# Binding a Flavobacteriaceae STAS/SEC14 domain-containing protein with a minibinder

Target sequence: MEKVYSLNFGNLIFYENYVVSIVNEGVEFKKEENDVLLQIARKHFGNIPYGFISYRMYSYSVDPMVYKESSQEENIKAIAIVSSKEVNNLSFEIEKLFFSKELQHFEQLDEAVNWIKNILDSYRPKKAI

Starting binder sequence: NIKKDIVLKRIAKYKKDAAKGVPRETALKLAYQLKELIEKQGIKPKYKDIDAHLNAAEELLDDKKALKFLKAFLNLVEYHVKNA

Computed backbone of the complex, before any changes:
């Protein structure tokens, strides 16, 4: 069941074990924005391992220092960046240097979702038949 | 555009010089020198993140990632200069 949060800097769409963020045009995505995102994700997922998809439909800036903080989140197992724009792909090459977990770029959302699910399968506990 | 060509030639030179690898201090020095050159040429690229990227590199970059950072930075600057 999807749950949507409309924030002043964008939208978050929550699924069972991943979240998709769509940040608004022209935003400067910094610590304050990332703190709000992480707070909501912690409430939603609790102790469940999850993935994060940055769906970059619009042009906005990311302070790479936010990845220092996101690297400390135990339950974030992977981050996917979805973009087809050349400038976003070039910026991604800098951003990925500052994230210590699984970080990957995709041109299509469905590719990112599949990749996230494959990674999260390794953290799925087997509890019942 | 002669001003853009000066910057683009410097980028090509840095890519060639760094092909063998560079320590952190050299990568940062070259990146800041390139930013200064762009300013001296009066070019206004729409690279809004440049200071954030340089600050993050100052804080977090090490020798192992220095070449990767410099190459990525040069490619991004090149993109913005060409489209300025």
């Amino acid at each position: 069941m999807e749950k949507v949060y409309s924030l002043n800097f964008g939208n978050l769409i929550f699924y069972e074990n991943y979240v998709v963020s769509i940040v608004n045009e022209g935003v400067e995505f910094k610590k304050e924005e990332n703190d709000v995102l992480l707070q909501i994700a912690r409430k939603h997922f609790g102790n469940i391992p999850y993935g994060f998809i940055s769906y970059r439909m619009y042009s906005y800036s990311v302070d790479p220092m936010v990845y220092k903080e996101s690297s400390q989140e135990e339950n974030i197992k992977a981050i996917a960046i979805v973009s087809s724009k050349e400038v976003n792909n070039l910026s991604f090459e800098i951003e990925k240097l500052f994230f210590s977990k699984e970080l990957q770029h995709f041109e299509q959302l469905d590719e990112a979702v599949n990749w996230i699910k494959n990674i999260l399968d390794s953290y799925r506990p087997k509890k019942a038949i | 555009n002669i001003k853009k060509d000066i910057v683009l030639k410097r980028i090509a030179k840095y890519k060639k010089d760094a092909a063998k690898g560079v320590p952190r201090e050299t990568a940062l020095k070259l990146a800041y020198q390139l930013k200064e050159l762009i300013e001296k040429q009066g070019i206004k690229p729409k690279y809004k993140d440049i200071d954030a990227h340089l600050n993050a590199a100052e804080e977090l970059l090490d020798d192992k990632k220095a070449l990767k950072f410099l190459k990525a930075f040069l490619n991004l600057v090149e993109y913005h200069v060409k489209n300025a």

The structures described here, and the binding outcomes drawn from them, are computed rather than measured.

## 1. Binder positions 69 and 75

When introduced into the starting binder, phenylalanine 69 to arginine and asparagine 75 to valine are predicted to impair binding severely. Both sit in the binder's fourth helix, where Phe69 rests against target Ile94 and Leu97 and Asn75 only grazes target Leu90. The variant cannot be placed on the target with confidence. A charge facing hydrophobic side chains is a plausible cause, though the edits are not tested separately. The starting binder remains the template, the best design so far, on which each step builds.

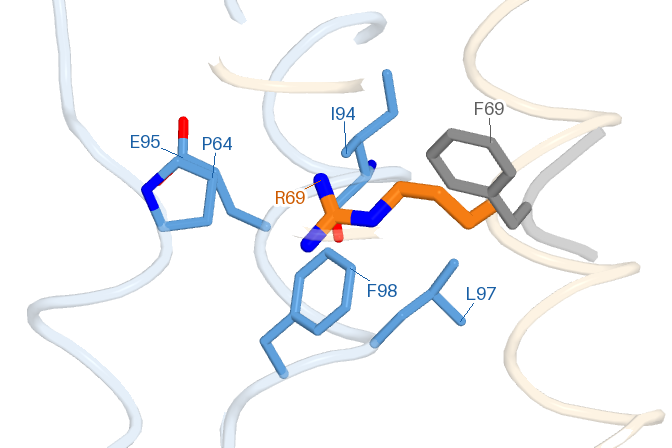
Phenylalanine 69 to arginine, with the variant laid onto the earlier pose near target Ile94, Leu97 and Phe98, shows the old side chain in gray, the new in orange and target residues in blue. Dashes in these pictures mark polar contacts in a single prediction; the discussion ignores those that don't recur across predictions.

## 2. Binder positions 57 and 69

For alanine 57 to leucine with phenylalanine 69 to leucine, the takeaway is that predicted binding deteriorates sharply. Binder Ala57, in the third helix, just reaches target Phe98. Again no reliable pose emerges. Leucine keeps position 69 hydrophobic, so either the ring's shape matters or the added bulk at 57 is poorly accommodated. Neither edit is kept.

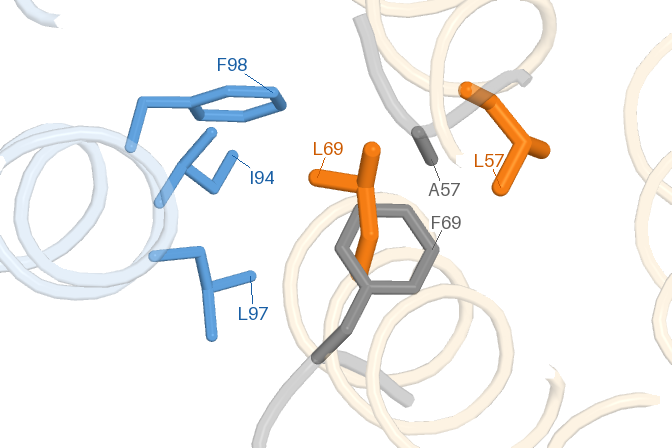
Phenylalanine 69 to leucine and alanine 57 to leucine are shown with target Ile94, Leu97 and Phe98.

## 3. Binder positions 60 and 68

Once leucine 60 to proline and lysine 68 to arginine are made, the modelled interaction is undermined. Binder Leu60, in the loop after the third helix, lies against target Met65, Lys68 and Phe98, whereas proline makes no lasting contact. Binder Arg68, in the fourth helix, still touches target Leu97 but brings its positive charge near target Lys96. Lost packing and repulsion may both contribute, and the template stands.

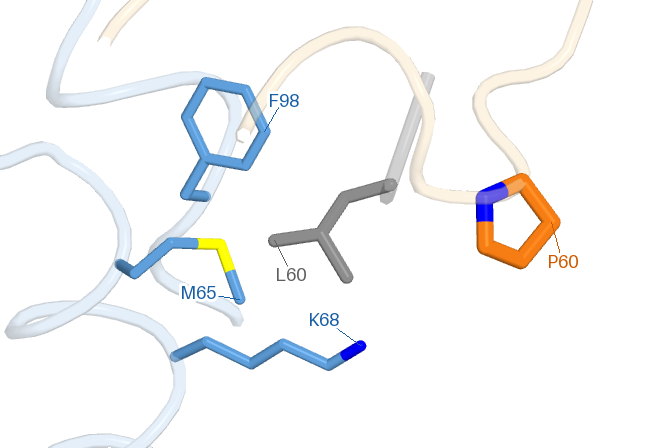
Leucine 60 to proline is shown with target Met65, Lys68 and Phe98.

## 4. Binder positions 60 and 68

Introducing leucine 60 to alanine and lysine 68 to isoleucine is expected to lower binding greatly. Binder Ala60 still meets target Met65 and Phe98 but no longer reaches target Lys68, while binder Ile68 keeps the contact with target Leu97. A methyl group probably covers this patch less well than leucine does. The edits are dropped.

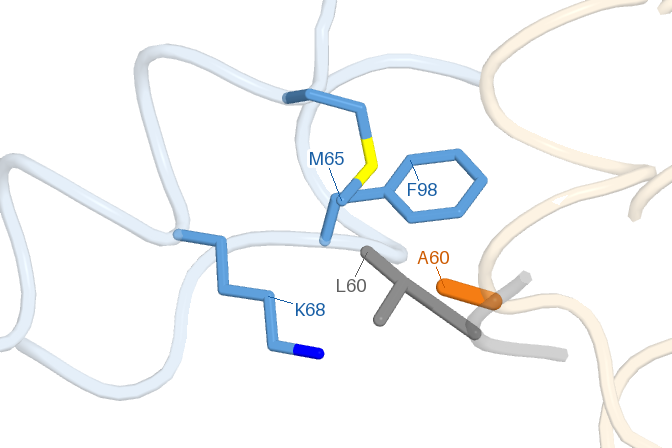
Leucine 60 to alanine is shown with target Met65, Lys68 and Phe98.

## 5. Binder positions 60 and 69

The prediction for leucine 60 to glycine with phenylalanine 69 to tyrosine is much weaker binding. Binder Gly60 only brushes target Lys68, and binder Glu59 loses target Met65. Binder Tyr69 retains the ring's contacts with target Ile94 and Leu97, though its hydroxyl may be costly to bury. Removing the side chain at 60 could also loosen the loop. The template is unchanged.

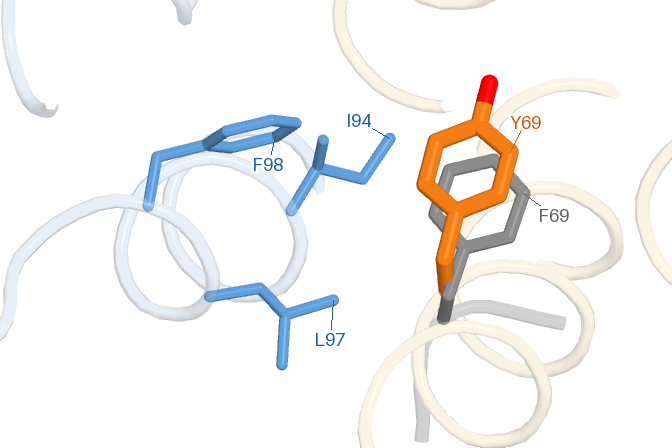
Phenylalanine 69 to tyrosine is shown with target Ile94, Leu97 and Phe98.

## 6. Binder positions 59 and 72

Glutamate 59 to glycine with alanine 72 to threonine is classed, by prediction, as strongly affinity-reducing. Glycine, in the binder's third helix, gives up the contact with target Met65, and neighbouring Leu60 slips off target Met65 and Lys68. In the fourth helix, Thr72 meets target Glu93 and Ile94 as alanine does. Glycine may destabilize its helix, or the branched threonine may crowd a close fit. Both are discarded.

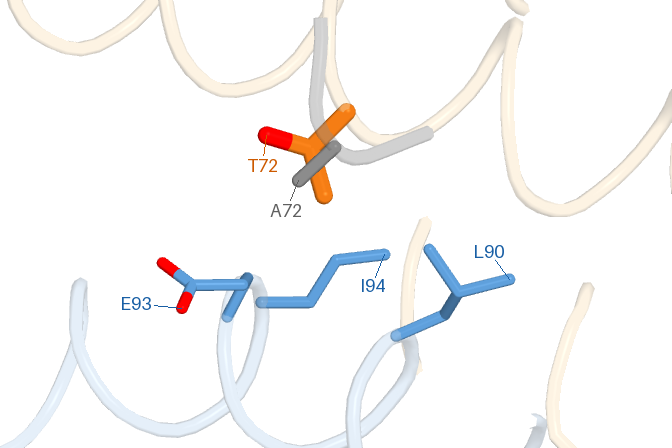
Alanine 72 to threonine is shown with target Leu90, Glu93 and Ile94.

## 7. Binder positions 53 and 68

When introduced together, histidine 53 to lysine and lysine 68 to alanine have little effect on predicted binding. Binder Lys53, in the third helix, preserves histidine's packing against target Pro64 and Ile94 and adds hydrogen bonds to target Ser91 and the backbone of target Val62. Binder Ala68 still touches target Leu97. The new bonds may be offset by losses, such as binder Phe69 leaving target Leu97. The template stays.

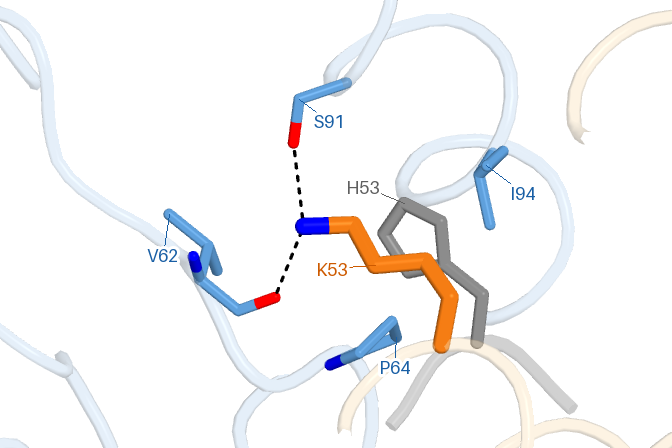
Histidine 53 to lysine is shown with target Val62, Pro64, Ser91 and Ile94.

## 8. Binder positions 56 and 73

With alanine 56 to serine and phenylalanine 73 to isoleucine, the upshot is that computed binding improves. Binder Ser56, in the third helix, is small enough to keep alanine's place against target Pro64, Met65 and Phe98. Position 73, in the fourth helix, skims target Ile94 before and after.

The visible changes lie elsewhere. Binder Glu59 forms a salt bridge with target Lys68, binder Leu60 trades target Met65 and Lys68 for Leu97, and binder Lys65 loses its hydrogen bond to the backbone of target Leu97. A small repositioning may explain the gain, but neither edit can be credited alone. Both enter the template.

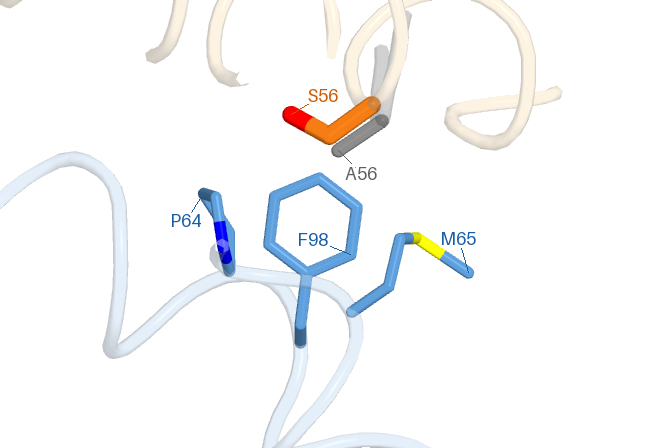
Alanine 56 to serine is shown with target Pro64, Met65 and Phe98.

## 9. Binder positions 56 and 59

Once serine 56 to alanine and glutamate 59 to tyrosine are made, the predicted interaction is badly undermined. Binder Ala56 keeps the same partners as serine. Binder Tyr59, however, holds neither the packing on target Met65 nor the salt bridge to target Lys68, which an uncharged ring cannot form. That loss is the likelier cause, and the template keeps Ser56 and Glu59.

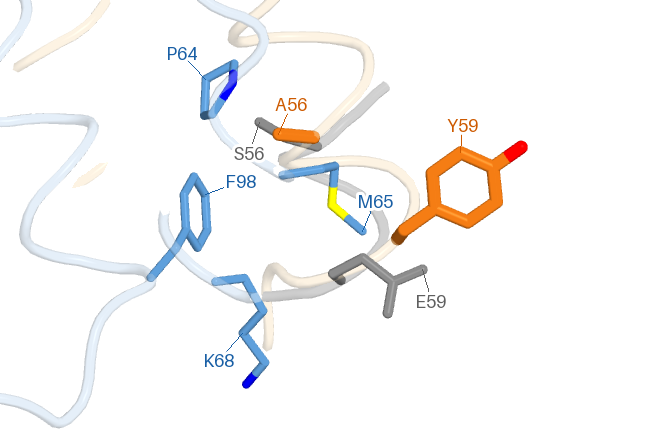
Serine 56 to alanine and glutamate 59 to tyrosine are shown with target Pro64, Met65, Lys68 and Phe98.

## 10. Binder positions 12 and 59

Introducing alanine 12 to glutamate and glutamate 59 to tyrosine is predicted to lower binding substantially. Position 12, in the binder's first helix, has no stable contact with the target in either form. Here binder Tyr59 does lie against target Met65, but the salt bridge is again absent. With steps 6 and 9, this suggests that glutamate suits the site beside target Lys68. Neither edit is retained.

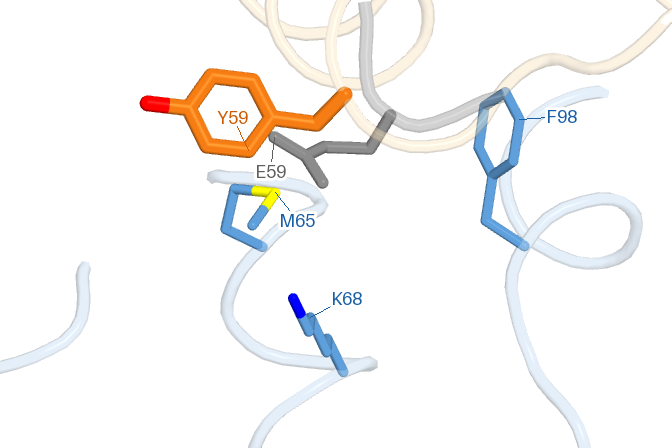
Glutamate 59 to tyrosine is shown with target Met65, Lys68 and Phe98.

## 11. Binder positions 56 and 70

Serine 56 to alanine with leucine 70 to phenylalanine is expected to weaken binding. Binder Ala56 touches target Pro64 and Phe98 but not Met65, and binder Glu59 loses its salt bridge. Position 70, in the fourth helix, stays out of steady contact, so any effect of the larger ring is presumably through the binder's own packing. The template stands.

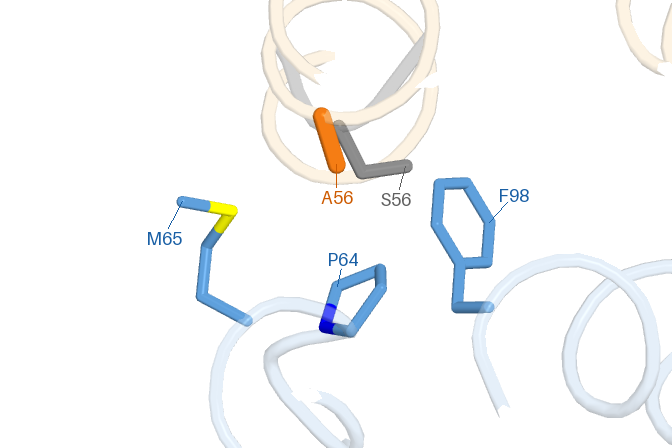
Serine 56 to alanine is shown with target Pro64, Met65 and Phe98.

## 12. Binder positions 26 and 56

Threonine 26 to serine with serine 56 to alanine is classed in the model as strongly affinity-reducing. Position 26, in the binder's second helix, does not engage the target, and Ala56 retains serine's partners. Binder Asp49 lets go of target Ser61, and binder Leu60 moves from target Leu97 to Lys68. These shifts do not readily explain so large a drop. The edits are set aside.

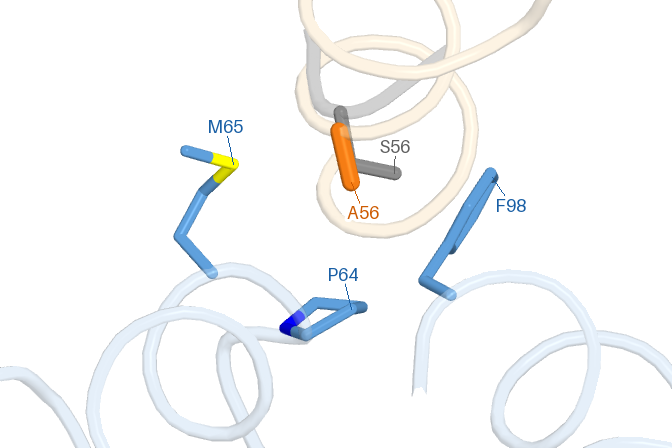
Serine 56 to alanine is shown beside target Pro64, Met65 and Phe98.

## 13. Binder positions 52 and 60

When introduced into the template, alanine 52 to lysine and leucine 60 to tyrosine greatly impair predicted binding. Binder Ala52, in the third helix, lightly touches target Asp63 and Pro64; lysine lies against Pro64 and forms a salt bridge with target Glu28. Binder Tyr60 exchanges target Leu97 and Phe98 for Met65 and Lys68, while binder Ser56 and Glu59 both lose target Met65. The bulkier side chains may disturb the helix's fit more than the new bridge repays. Neither is kept.

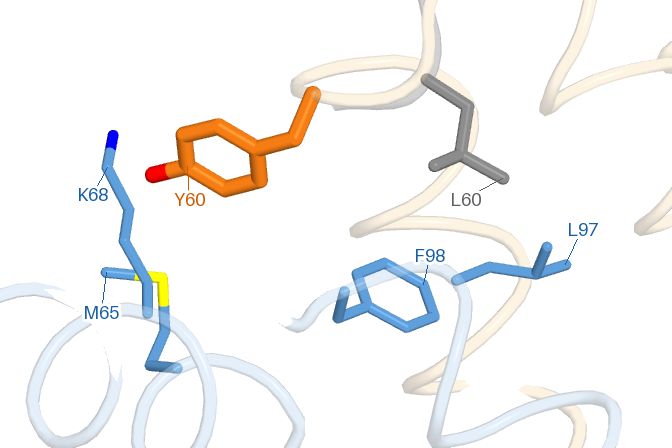
Leucine 60 to tyrosine is shown with target Met65, Lys68, Leu97 and Phe98.

## 14. Binder positions 48 and 56

For lysine 48 to phenylalanine with serine 56 to alanine, the takeaway is that modelled binding improves. Binder Lys48, in the loop before the third helix, has no persistent contact, and phenylalanine only grazes target Ser61. Binder Ala56 rests on target Pro64 and Phe98.

Next to the new ring, binder Tyr47 now hydrogen-bonds to target Glu25 and lies against target Ser59 and Tyr60, while binder Asp49 releases target Ser61. Because Ala56 also appears in poorer variants, a loop rearrangement prompted by Phe48 is the likelier explanation, although that edit is not isolated. Both edits join the template.

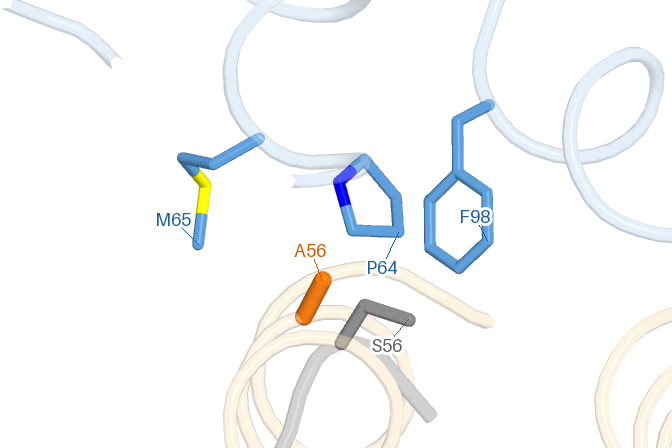
Serine 56 to alanine is drawn with target Pro64, Met65 and Phe98.

## 15. Binder positions 52 and 61

Once alanine 52 to valine and leucine 61 to alanine are made, the computed interaction stays about as it is in the template. Binder Val52 meets target Asp63 just as alanine does. Shortening binder Leu61, in the loop after the third helix, removes its packing on target Leu97 and Phe98, so those contacts appear dispensable. The template is unchanged.

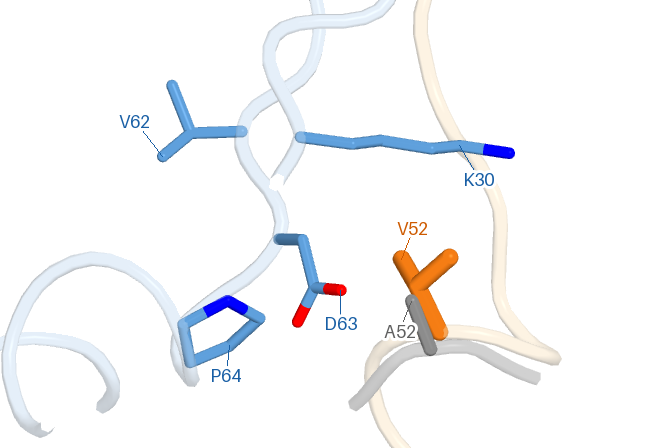
Alanine 52 to valine is shown with target Lys30, Val62, Asp63 and Pro64.

## 16. Binder positions 61 and 73

Introducing leucine 61 to lysine and isoleucine 73 to leucine is predicted to raise binding. Binder Lys61 gives up target Leu97 and Phe98, and Leu73 keeps isoleucine's contact with target Ile94. Binder Leu76 gains target Ser91, while binder Asp49 approaches the like-charged target Glu28. The contacts do not clearly account for the improvement. Lysine may suit an exposed loop, and leucine generally favors a helix more than isoleucine does. Both edits are carried forward.

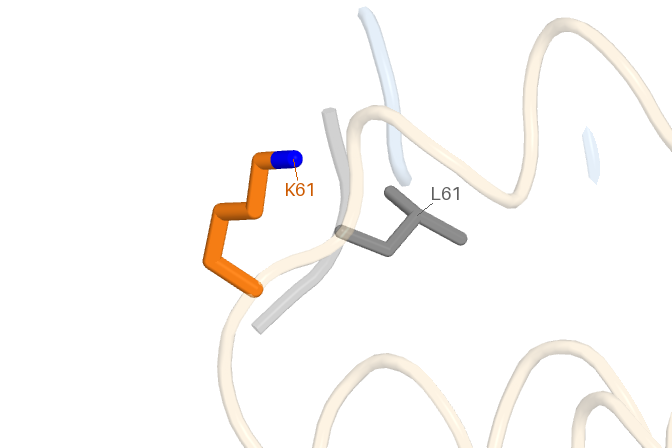
Leucine 61 to lysine is shown with the old binder laid onto the new pose and no target residue near enough to draw.

## What the target asks of a binder

The design from step 16 is the best overall, with a confidently modelled interface and far better predicted binding than the start. Its net edits are lysine 48 to phenylalanine, leucine 61 to lysine and phenylalanine 73 to leucine.

Final binder sequence: NIKKDIVLKRIAKYKKDAAKGVPRETALKLAYQLKELIEKQGIKPKYFDIDAHLNAAEELKDDKKALKFLKALLNLVEYHVKNA

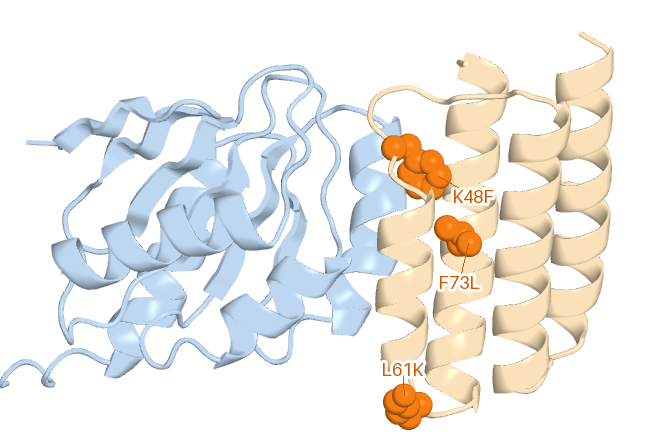
The final complex is shown with the target in pale blue, the binder in pale orange and side chains that differ from the start as orange spheres.

The predictions favor hydrophobic coverage of the target's helical surface. Binder Phe69, Ala72, Leu73 and Leu76 gather around target Ile94, and binder Leu76, Tyr79 and His80 extend the contact toward target Val87 and Leu90. Binder His53 meets target Pro64 and Ile94, although lysine seems tolerated there. Position 56 suits a small side chain, alanine or serine, against target Pro64, Met65 and Phe98, with binder Leu60 also covering Phe98.

Around this core, the models favor glutamate at binder position 59, paired with target Lys68, and a loop that lets binder Tyr47 reach target Glu25, Ser59 and Tyr60. Binder Asp49 in that loop pairs with target Lys30. Binder position 52 accepts alanine or valine, and position 61 need not be hydrophobic.

The predictions argue against replacing binder Glu59, Leu60 or Phe69. Every variant that does so fares worse, though each carries a second edit. They also caution against trusting a new hydrogen bond or salt bridge when it comes at the expense of existing packing.